Side-chain replacements in a minibinder against a KTSC domain-containing protein

The target was a KTSC domain-containing protein, modelled with this sequence: MERKSVRSSNLVSIGYDVNNKILEIEFHNGGVYQYSNVSFDVYEELMDAKSHGTYFSANIRNNTNYKTKKLK

The starting design was a 77-residue minibinder: DEVVREVDRVFRRDAEEAEASGSIREVRRLVRQAKGDYKRVMNELTDPRQKQAVFALFVKYLRRIKRRLRELERAAQ

Backbone model:
């Protein structure tokens, strides 16, 4: 999945697969995770947020609606 | 792909119009128009590759339109 770099203390890059509703995030520790069942609206809110890391932690990280898969 | 190229032209025109505008109201209208056009196109597409391409174009050009909106809003403060 193609990702775009972001300016964040926690996140390195963010990608989105619109067909499968998969959000993919690269973290500074080298980890790459996928979050399933992420709507386009949630992706848009993440990308528009003042802080990508704050939005992720508050709305995505521990949200049980999103299945998490570690790729790296 | 002719569908993707046509979408590119439409969204590019919206972004260029926003960047040339000095009106907050006009640029907000362009945001709504681009989102509406995106939804209509995505509802008609069935090819996943076309959908991903149109999504990428929409994000690229919407970012330009929203950036212009923020510039105008800051100038008005």
């Amino acid at each position: 999945m193609e990702r775009k770099s972001v300016r964040s203390s926690n996140l390195v890059s963010i990608g989105y697969d619109v067909n499968n509703k998969i959000l993919e995030i690269e973290f500074h520790n080298g980890g790459v995770y996928q979050y399933s069942n992420v709507s386009f609206d949630v992706y848009e809110e993440l990308m528009d947020a003042k802080s990508h890391g704050t939005y992720f932690s508050a709305n995505i990280r521990n949200n049980t609606n999103y299945k998490t898969k570690k790729l790296k | 792909d002719e569908v993707v190229r046509e979408v590119d032209r439409v969204f590019r025109r919206d972004a260029e119009e926003a960047e040339a505008s000095g009106s907050i109201r006009e640029v907000r209208r362009l945001v709504r128009q681009a989102k509406g056009d995106y939804k209509r196109v995505m509802n008609e597409l069935t090819d996943p590759r076309q959908k991903q391409a149109v999504f990428a174009l929409f994000v690229k050009y919407l970012r330009r339109i929203k950036r212009r909106l923020r510039e105008l809003e800051r100038a008005a403060q």

All structures and binding effects described here were predicted by computer, and none was measured in a laboratory.

Step 1 was Y38F+K51R+F55A. On binder helix 2, Y38 lay against target F40; on helix 3, K51 touched target N19, and F55 covered target Y16, V18, F40 and Y43. Predicted affinity rose sharply, and this became the working design. F38 still met F40, R51 added a hydrogen bond to N19, and A55 touched only V18. Binder V59 now reached target F40, Y43 and M47, although salt bridges from binder K35 to target E44 and binder K66 to target D48 were lost. Removing the bulky ring may have let helix 3 settle closer, but no single replacement can be credited.

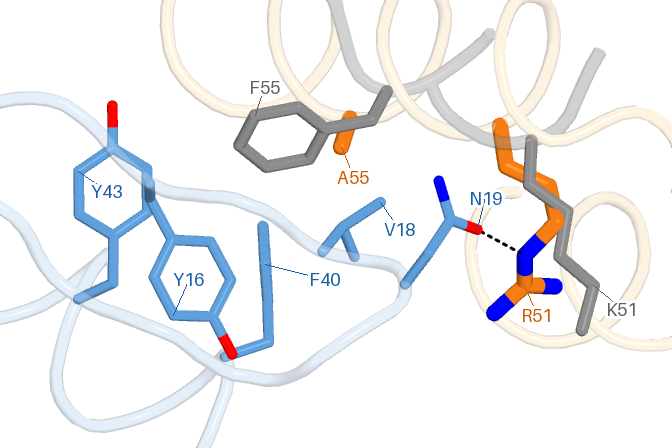
F55A and K51R near target Y16, V18, N19, F40 and Y43, with old side chains gray, new ones orange and target residues blue. Each close-up shows one of several predicted models, with close polar atoms joined by dashes; the text goes by what most predictions agree on, which may be fewer bonds.

Step 2, D8A+V59L, changed a helix 1 residue outside the interface and the valine resting on target F40, Y43 and M47. The ranking hardly moved, so the working design stayed. L59 additionally reached target E44 and binder K66 regained target D48, while binder R63 lost its packing against target M47, perhaps an even trade.

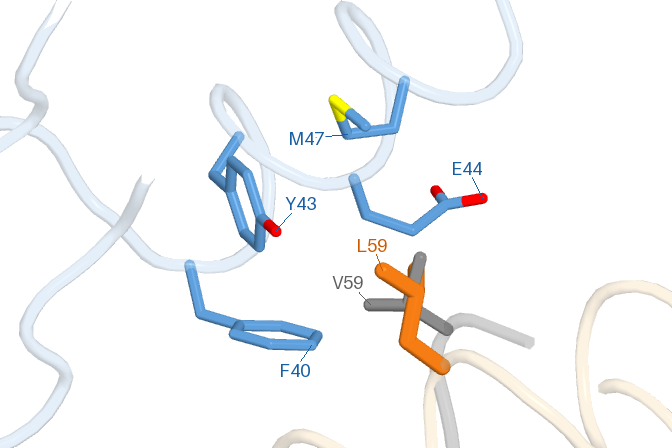
V59L beside target F40, Y43, E44 and M47.

Step 3 was R51V+F58N+K66Q, all on helix 3. R51 had hydrogen-bonded to target N19, F58 had leaned on target F40, and K66 had paired with target E44. The variant ranked far worse and was dropped. The model could not place it reliably, possibly because three separate attachments were disturbed together.

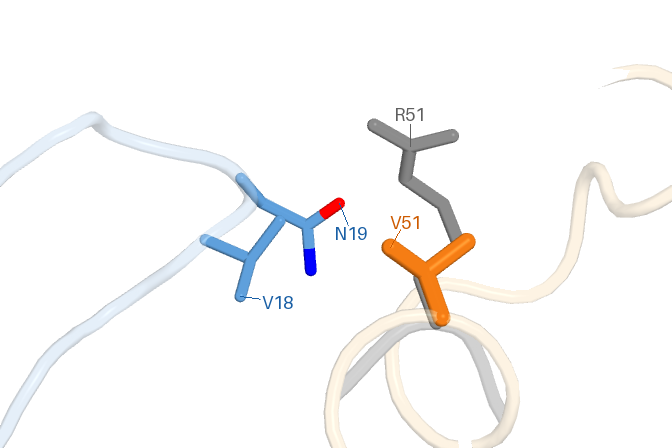
R51V beside target V18 and N19.

In step 4, N43D+R51K+Q52R, N43 on helix 2 had no lasting contact, R51 held target N19, and Q52 hydrogen-bonded to the backbone of target Y16 and V18. Predicted affinity fell steeply, and nothing was kept. No dependable complex emerged. Arginine may be too long to reproduce the backbone bonds of glutamine, though its effect was not isolated.

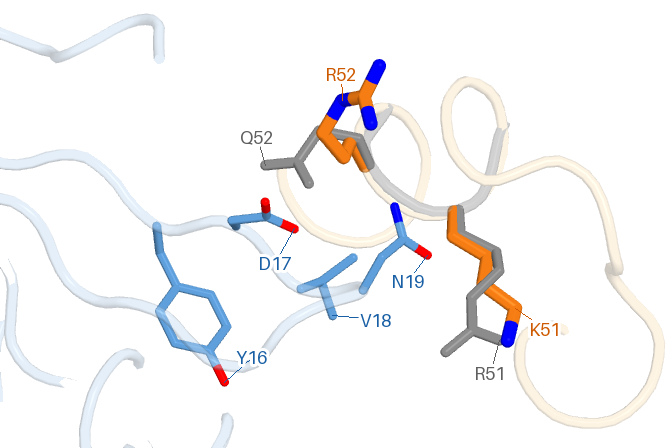
Q52R and R51K laid onto the earlier pose, near target Y16, D17, V18 and N19.

Step 5, F58L+K66Q, replaced the ring against target F40 and the lysine paired with target E44. It was computed to be unfavorable and was set aside. L58 still touched F40, as binder A55 now did, but Q66 merely rested against target D48, and binder R63 lost its packing with target M47. Giving up a salt bridge on this acidic stretch was a plausible cost.

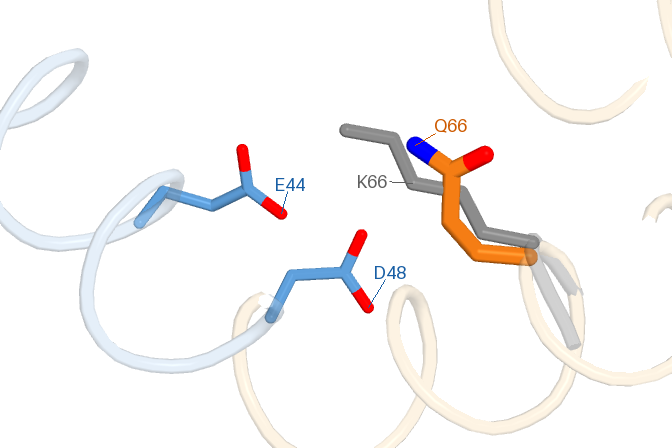
K66Q beside target E44 and D48.

Step 6 combined F38V+L62H+K66E. F38 had contacted target F40, while L62 and K66 on helix 3 met target E44 through packing and charge, respectively. By the model, this variant was far less likely to bind, and it was discarded. Its position was uncertain, but glutamate at 66 would be expected to repel the target's acids, and valine might fall short of F40.

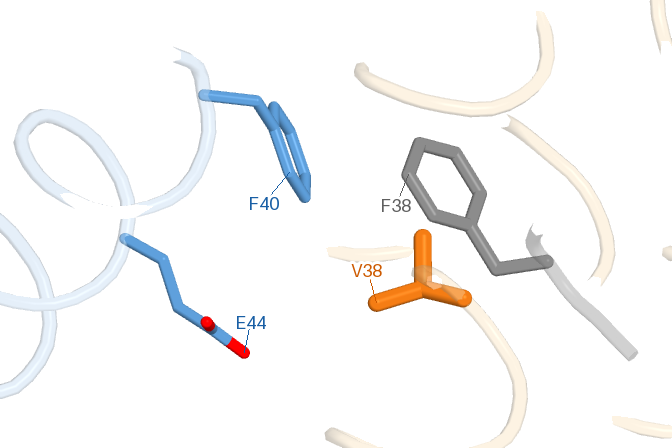
F38V with target F40 and E44.

Step 7 was D1N+P48D+A55R. The binder's terminal D1 had no steady partner, P48 on helix 3 made a backbone hydrogen bond to target N19, and A55 sat against target V18. The result ranked far worse and was rejected. With no trustworthy structure, one can only infer that arginine crowded the space where alanine had fitted.

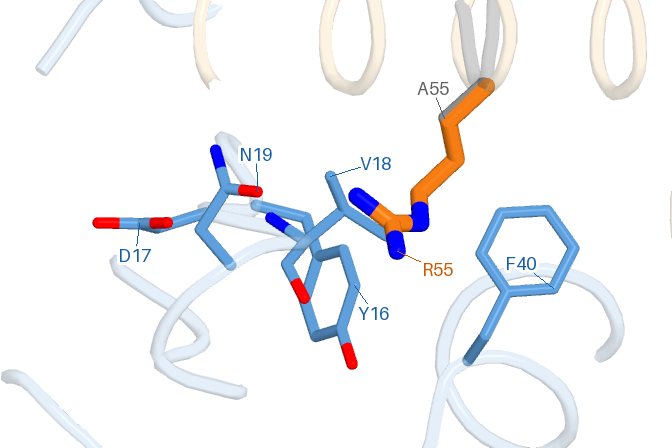
A55R laid onto the earlier pose, near target Y16, D17, V18, N19 and F40.

In step 8, F38W+Q52I+R63M, F38 had touched target F40, Q52 had bonded to the backbone of target Y16 and V18, and R63 on helix 3 had lain against target M47 and bonded to its backbone. Predicted affinity fell greatly, leaving the working design unchanged. The binder shifted: W38 had no steady contact, I52 met target N19, and M63 moved to F40. Despite some new contacts, binder M42 left V18, and binder P48 and R51 lost their bonds to N19. Isoleucine cannot hydrogen-bond through its side chain, which may have helped unseat the helix.

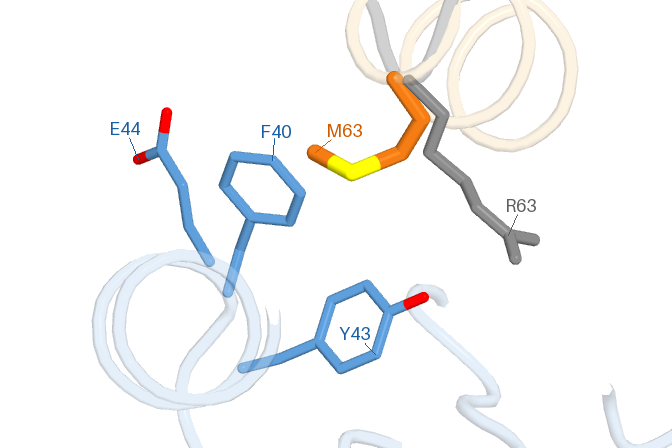
R63M near target F40, Y43 and E44, with the old binder laid onto the new pose.

Step 9, V10A+R63L, changed a noncontacting valine on helix 1 and the arginine at target M47. The variant ranked better and became the working design. L63 nestled against target M47 and D48, while binder R51 kept its hydrogen bond to target N19 but stopped packing there. Leucine probably suited the nonpolar methionine, although V10A may have contributed.

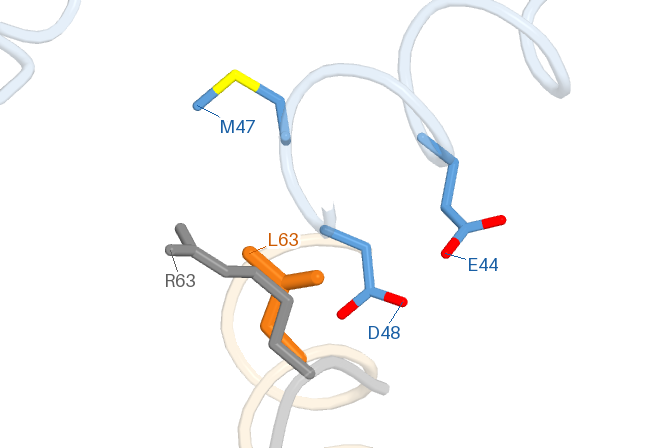
R63L beside target E44, M47 and D48.

Step 10 was D37R+K66R. D37 on helix 2 had no regular target contact, and K66 formed a salt bridge with target E44. The pair was computed to be strongly unfavorable and was not kept. Yet R66 bridged to both target E44 and D48, and R37 stayed clear of the target. The contacts did not explain the loss.

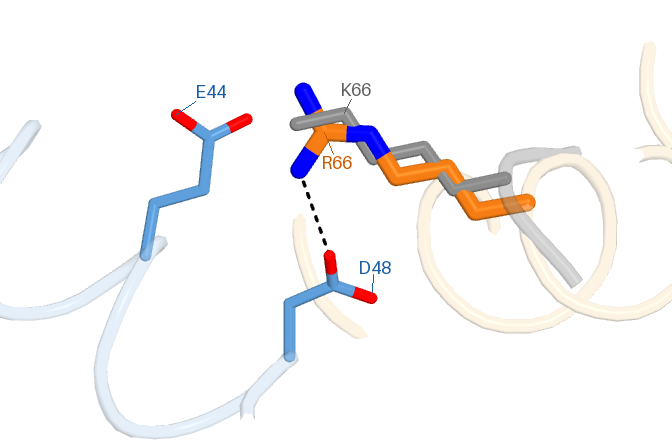
K66R beside target E44 and D48.

Step 11, A55R+A56R+L63R, put arginines along helix 3. A55 had touched target V18, A56 had no steady partner, and L63 had met target M47 and D48. Predicted affinity fell sharply, and the variant was dropped. No reliable arrangement was found. Earlier working designs had accommodated R63, so bulk and charge at 55 and 56 seemed the likelier problem.

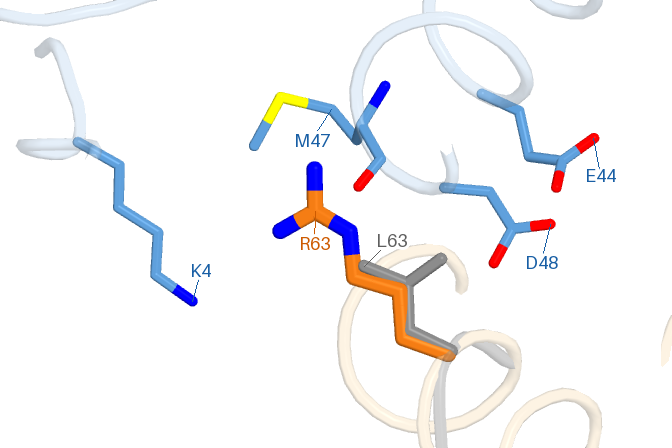
L63R laid onto the earlier pose, near target K4, E44, M47 and D48.

Step 12, R51K+R70K, exchanged two helix 3 arginines, one hydrogen-bonded to target N19 and the other paired with target D48. Predicted affinity was essentially unchanged, and the arginines stayed. K51 only grazed target V18 and N19, while K70 kept the salt bridge and added a bond to the backbone of D48. Either both changes mattered little or they offset each other.

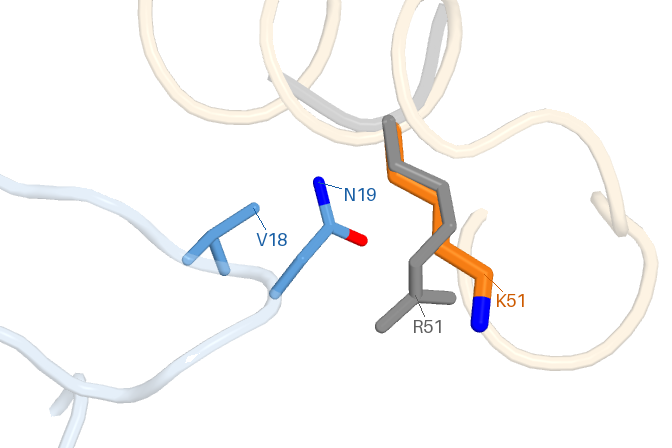
R51K beside target V18 and N19.

Step 13 was F38I+Q52F+A55Q. The old residues had engaged target F40, the backbone of target Y16 and V18, and V18 itself, respectively. The model judged binding much less likely, and none was retained. It offered no convincing placement. Phenylalanine lacks the hydrogen-bonding amide of Q52, and glutamine at 55 may have needed too much room.

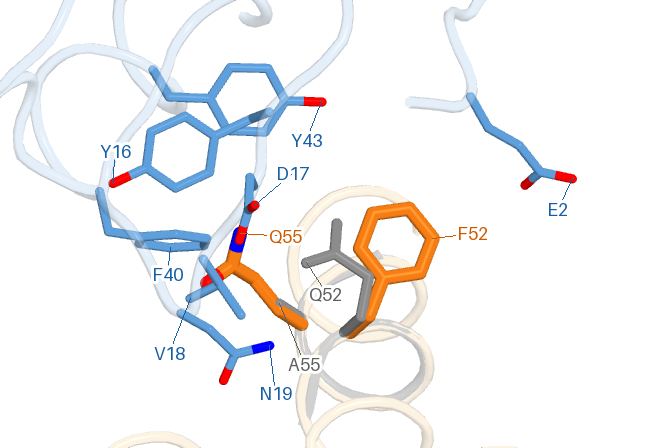
A55Q and Q52F laid onto the earlier pose, near target Y16, V18, N19, F40 and Y43.

In step 14, V31I+F58A+V59L, V31 on helix 2 lay outside the interface, F58 touched target F40, and V59 touched target F40, Y43 and M47. Predicted affinity rose, and all three entered the working design. A58 scarcely reached F40, but binder A55 and L62 now did; L59 added target E44, and binder R51 again rested against target N19. Since V59L had brought no gain alongside D8A, the leucine may have needed room freed by F58A, or the benefit may have come from the other replacements.

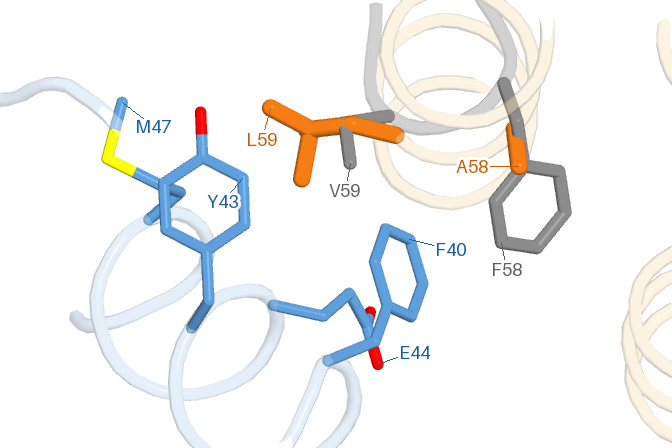
V59L and F58A beside target F40, Y43, E44 and M47.

Step 15 was M42R+L63I+K66Q. M42 on helix 2 had covered target V18, L63 had met target M47 and D48, and K66 had touched target E44 and D48, forming a salt bridge with E44. The variant ranked far worse and was abandoned. Its binding geometry was unresolved. Placing a charge against nonpolar V18 may have compounded the loss of the lysine's charge.

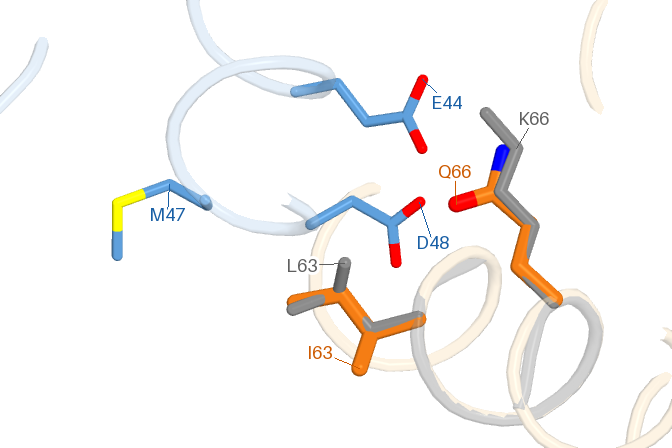
K66Q and L63I laid onto the earlier pose, near target E44, M47 and D48.

Step 16, P48L+R51I+A58V, altered both binder residues hydrogen-bonded to target N19 and the alanine skimming target F40. It was computed to be highly unfavorable and was left behind. L48 preserved the backbone bond, I51 only touched N19, and V58 had no lasting contact. Binder K35 gained a salt bridge to target E44, but binder K66 stopped packing there, and binder A55 and L62 lost F40. Looser central packing may have mattered more than the bond from R51, which step 12 had lost without net cost.

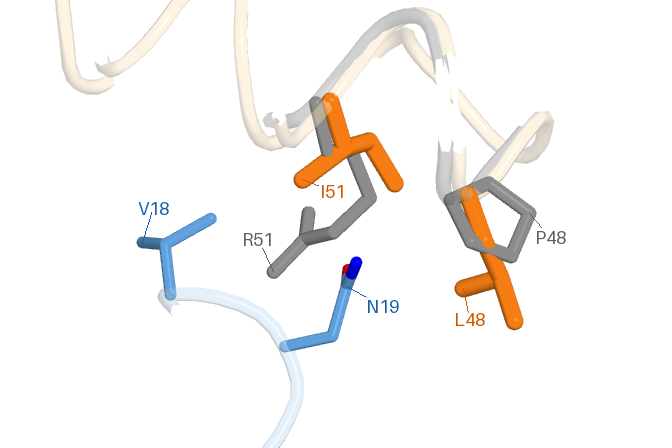
R51I and P48L beside target V18 and N19.

Step 17 was D37L+R49A+Q52E. Neither D37 nor R49, on helix 3, had a steady partner, while Q52 bonded to the backbone of target Y16 and V18. The variant ranked about level and was not adopted. E52 lost those bonds and sat near the like charge of target D17, and binder L62 left target F40. The contacts did not explain this tolerance, which cautions against calling Q52 essential.

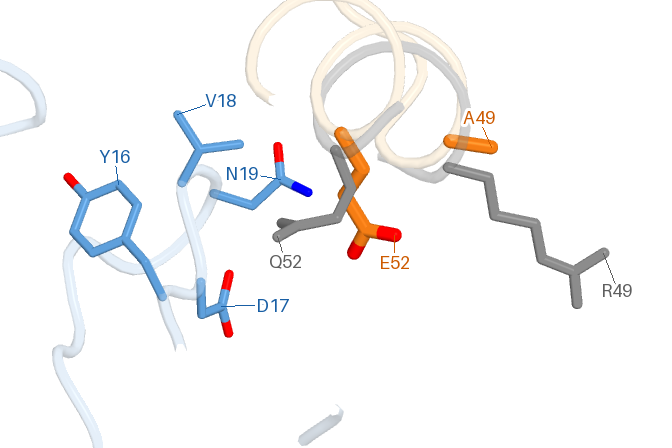
Q52E and R49A near target Y16, D17, V18 and N19.

Step 18 was R51E+L59D+K66H. R51 had bonded to target N19, L59 had spanned target F40, Y43, E44 and M47, and K66 had paired with E44. Predicted affinity fell a long way, and the working design stood. No credible complex was obtained. Aspartate would probably be costly to bury on a largely nonpolar patch beside an acid, though all three replacements could have contributed.

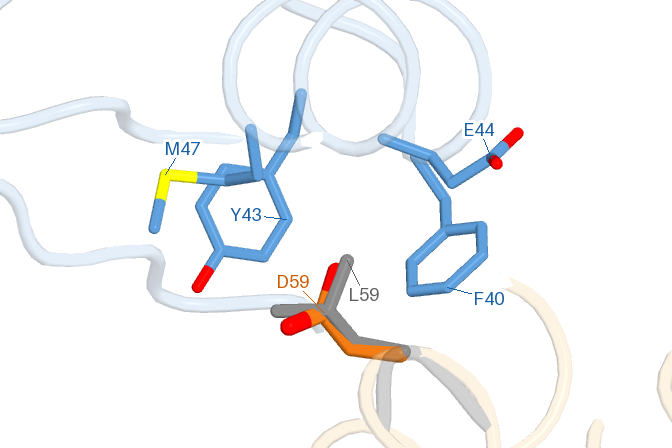
L59D laid onto the earlier pose, near target F40, Y43, E44 and M47.

The best design overall came from step 14 and carried V10A+V31I+Y38F+K51R+F55A+F58A+V59L+R63L. It ranked far better than the start, and its interface was predicted with confidence: DEVVREVDRAFRRDAEEAEASGSIREVRRLIRQAKGDFKRVMNELTDPRQRQAVAALALKYLLRIKRRLRELERAAQ

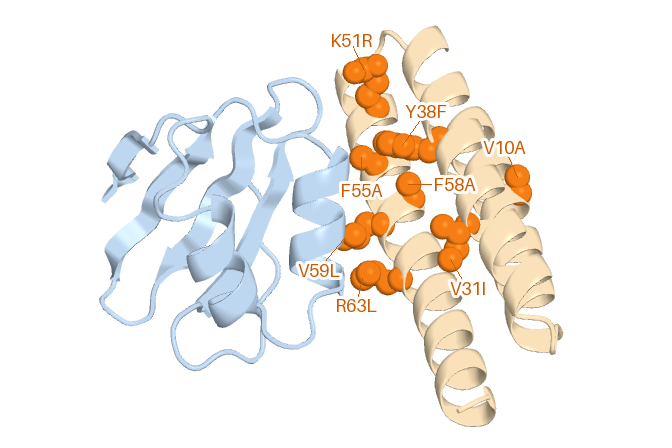
The whole final complex, with the target pale blue, the binder pale orange and side chains that differ from the start as orange spheres.

The predictions favored a nonpolar binder face over target V18, F40, Y43 and M47. On the binder, that meant leucines at 59, 62 and 63, with F38 and M42 supporting from helix 2. Alanines at 55 and 58 both arrived in improved designs, suggesting that close fit mattered more than large rings. Polar contacts flanked this center. At one end, the backbone of binder P48 and the arginine at 51 bonded to target N19, and binder Q52 bonded to the backbone of target Y16 and V18. At the other, binder K66 and R70 supplied positive charge for target E44 and D48. Lysines at 51 and 70 and glutamate at 52 were tolerated in the combinations tried.

The predictions disfavored variants with large side chains at binder position 55, charges at 42 or 59, nonpolar residues at 51 or 52, or valine, isoleucine or tryptophan at 38. Every variant that replaced binder K66 also ranked worse, even with an extra salt bridge. Because replacements always came in groups, these preferences remain inferences about individual positions.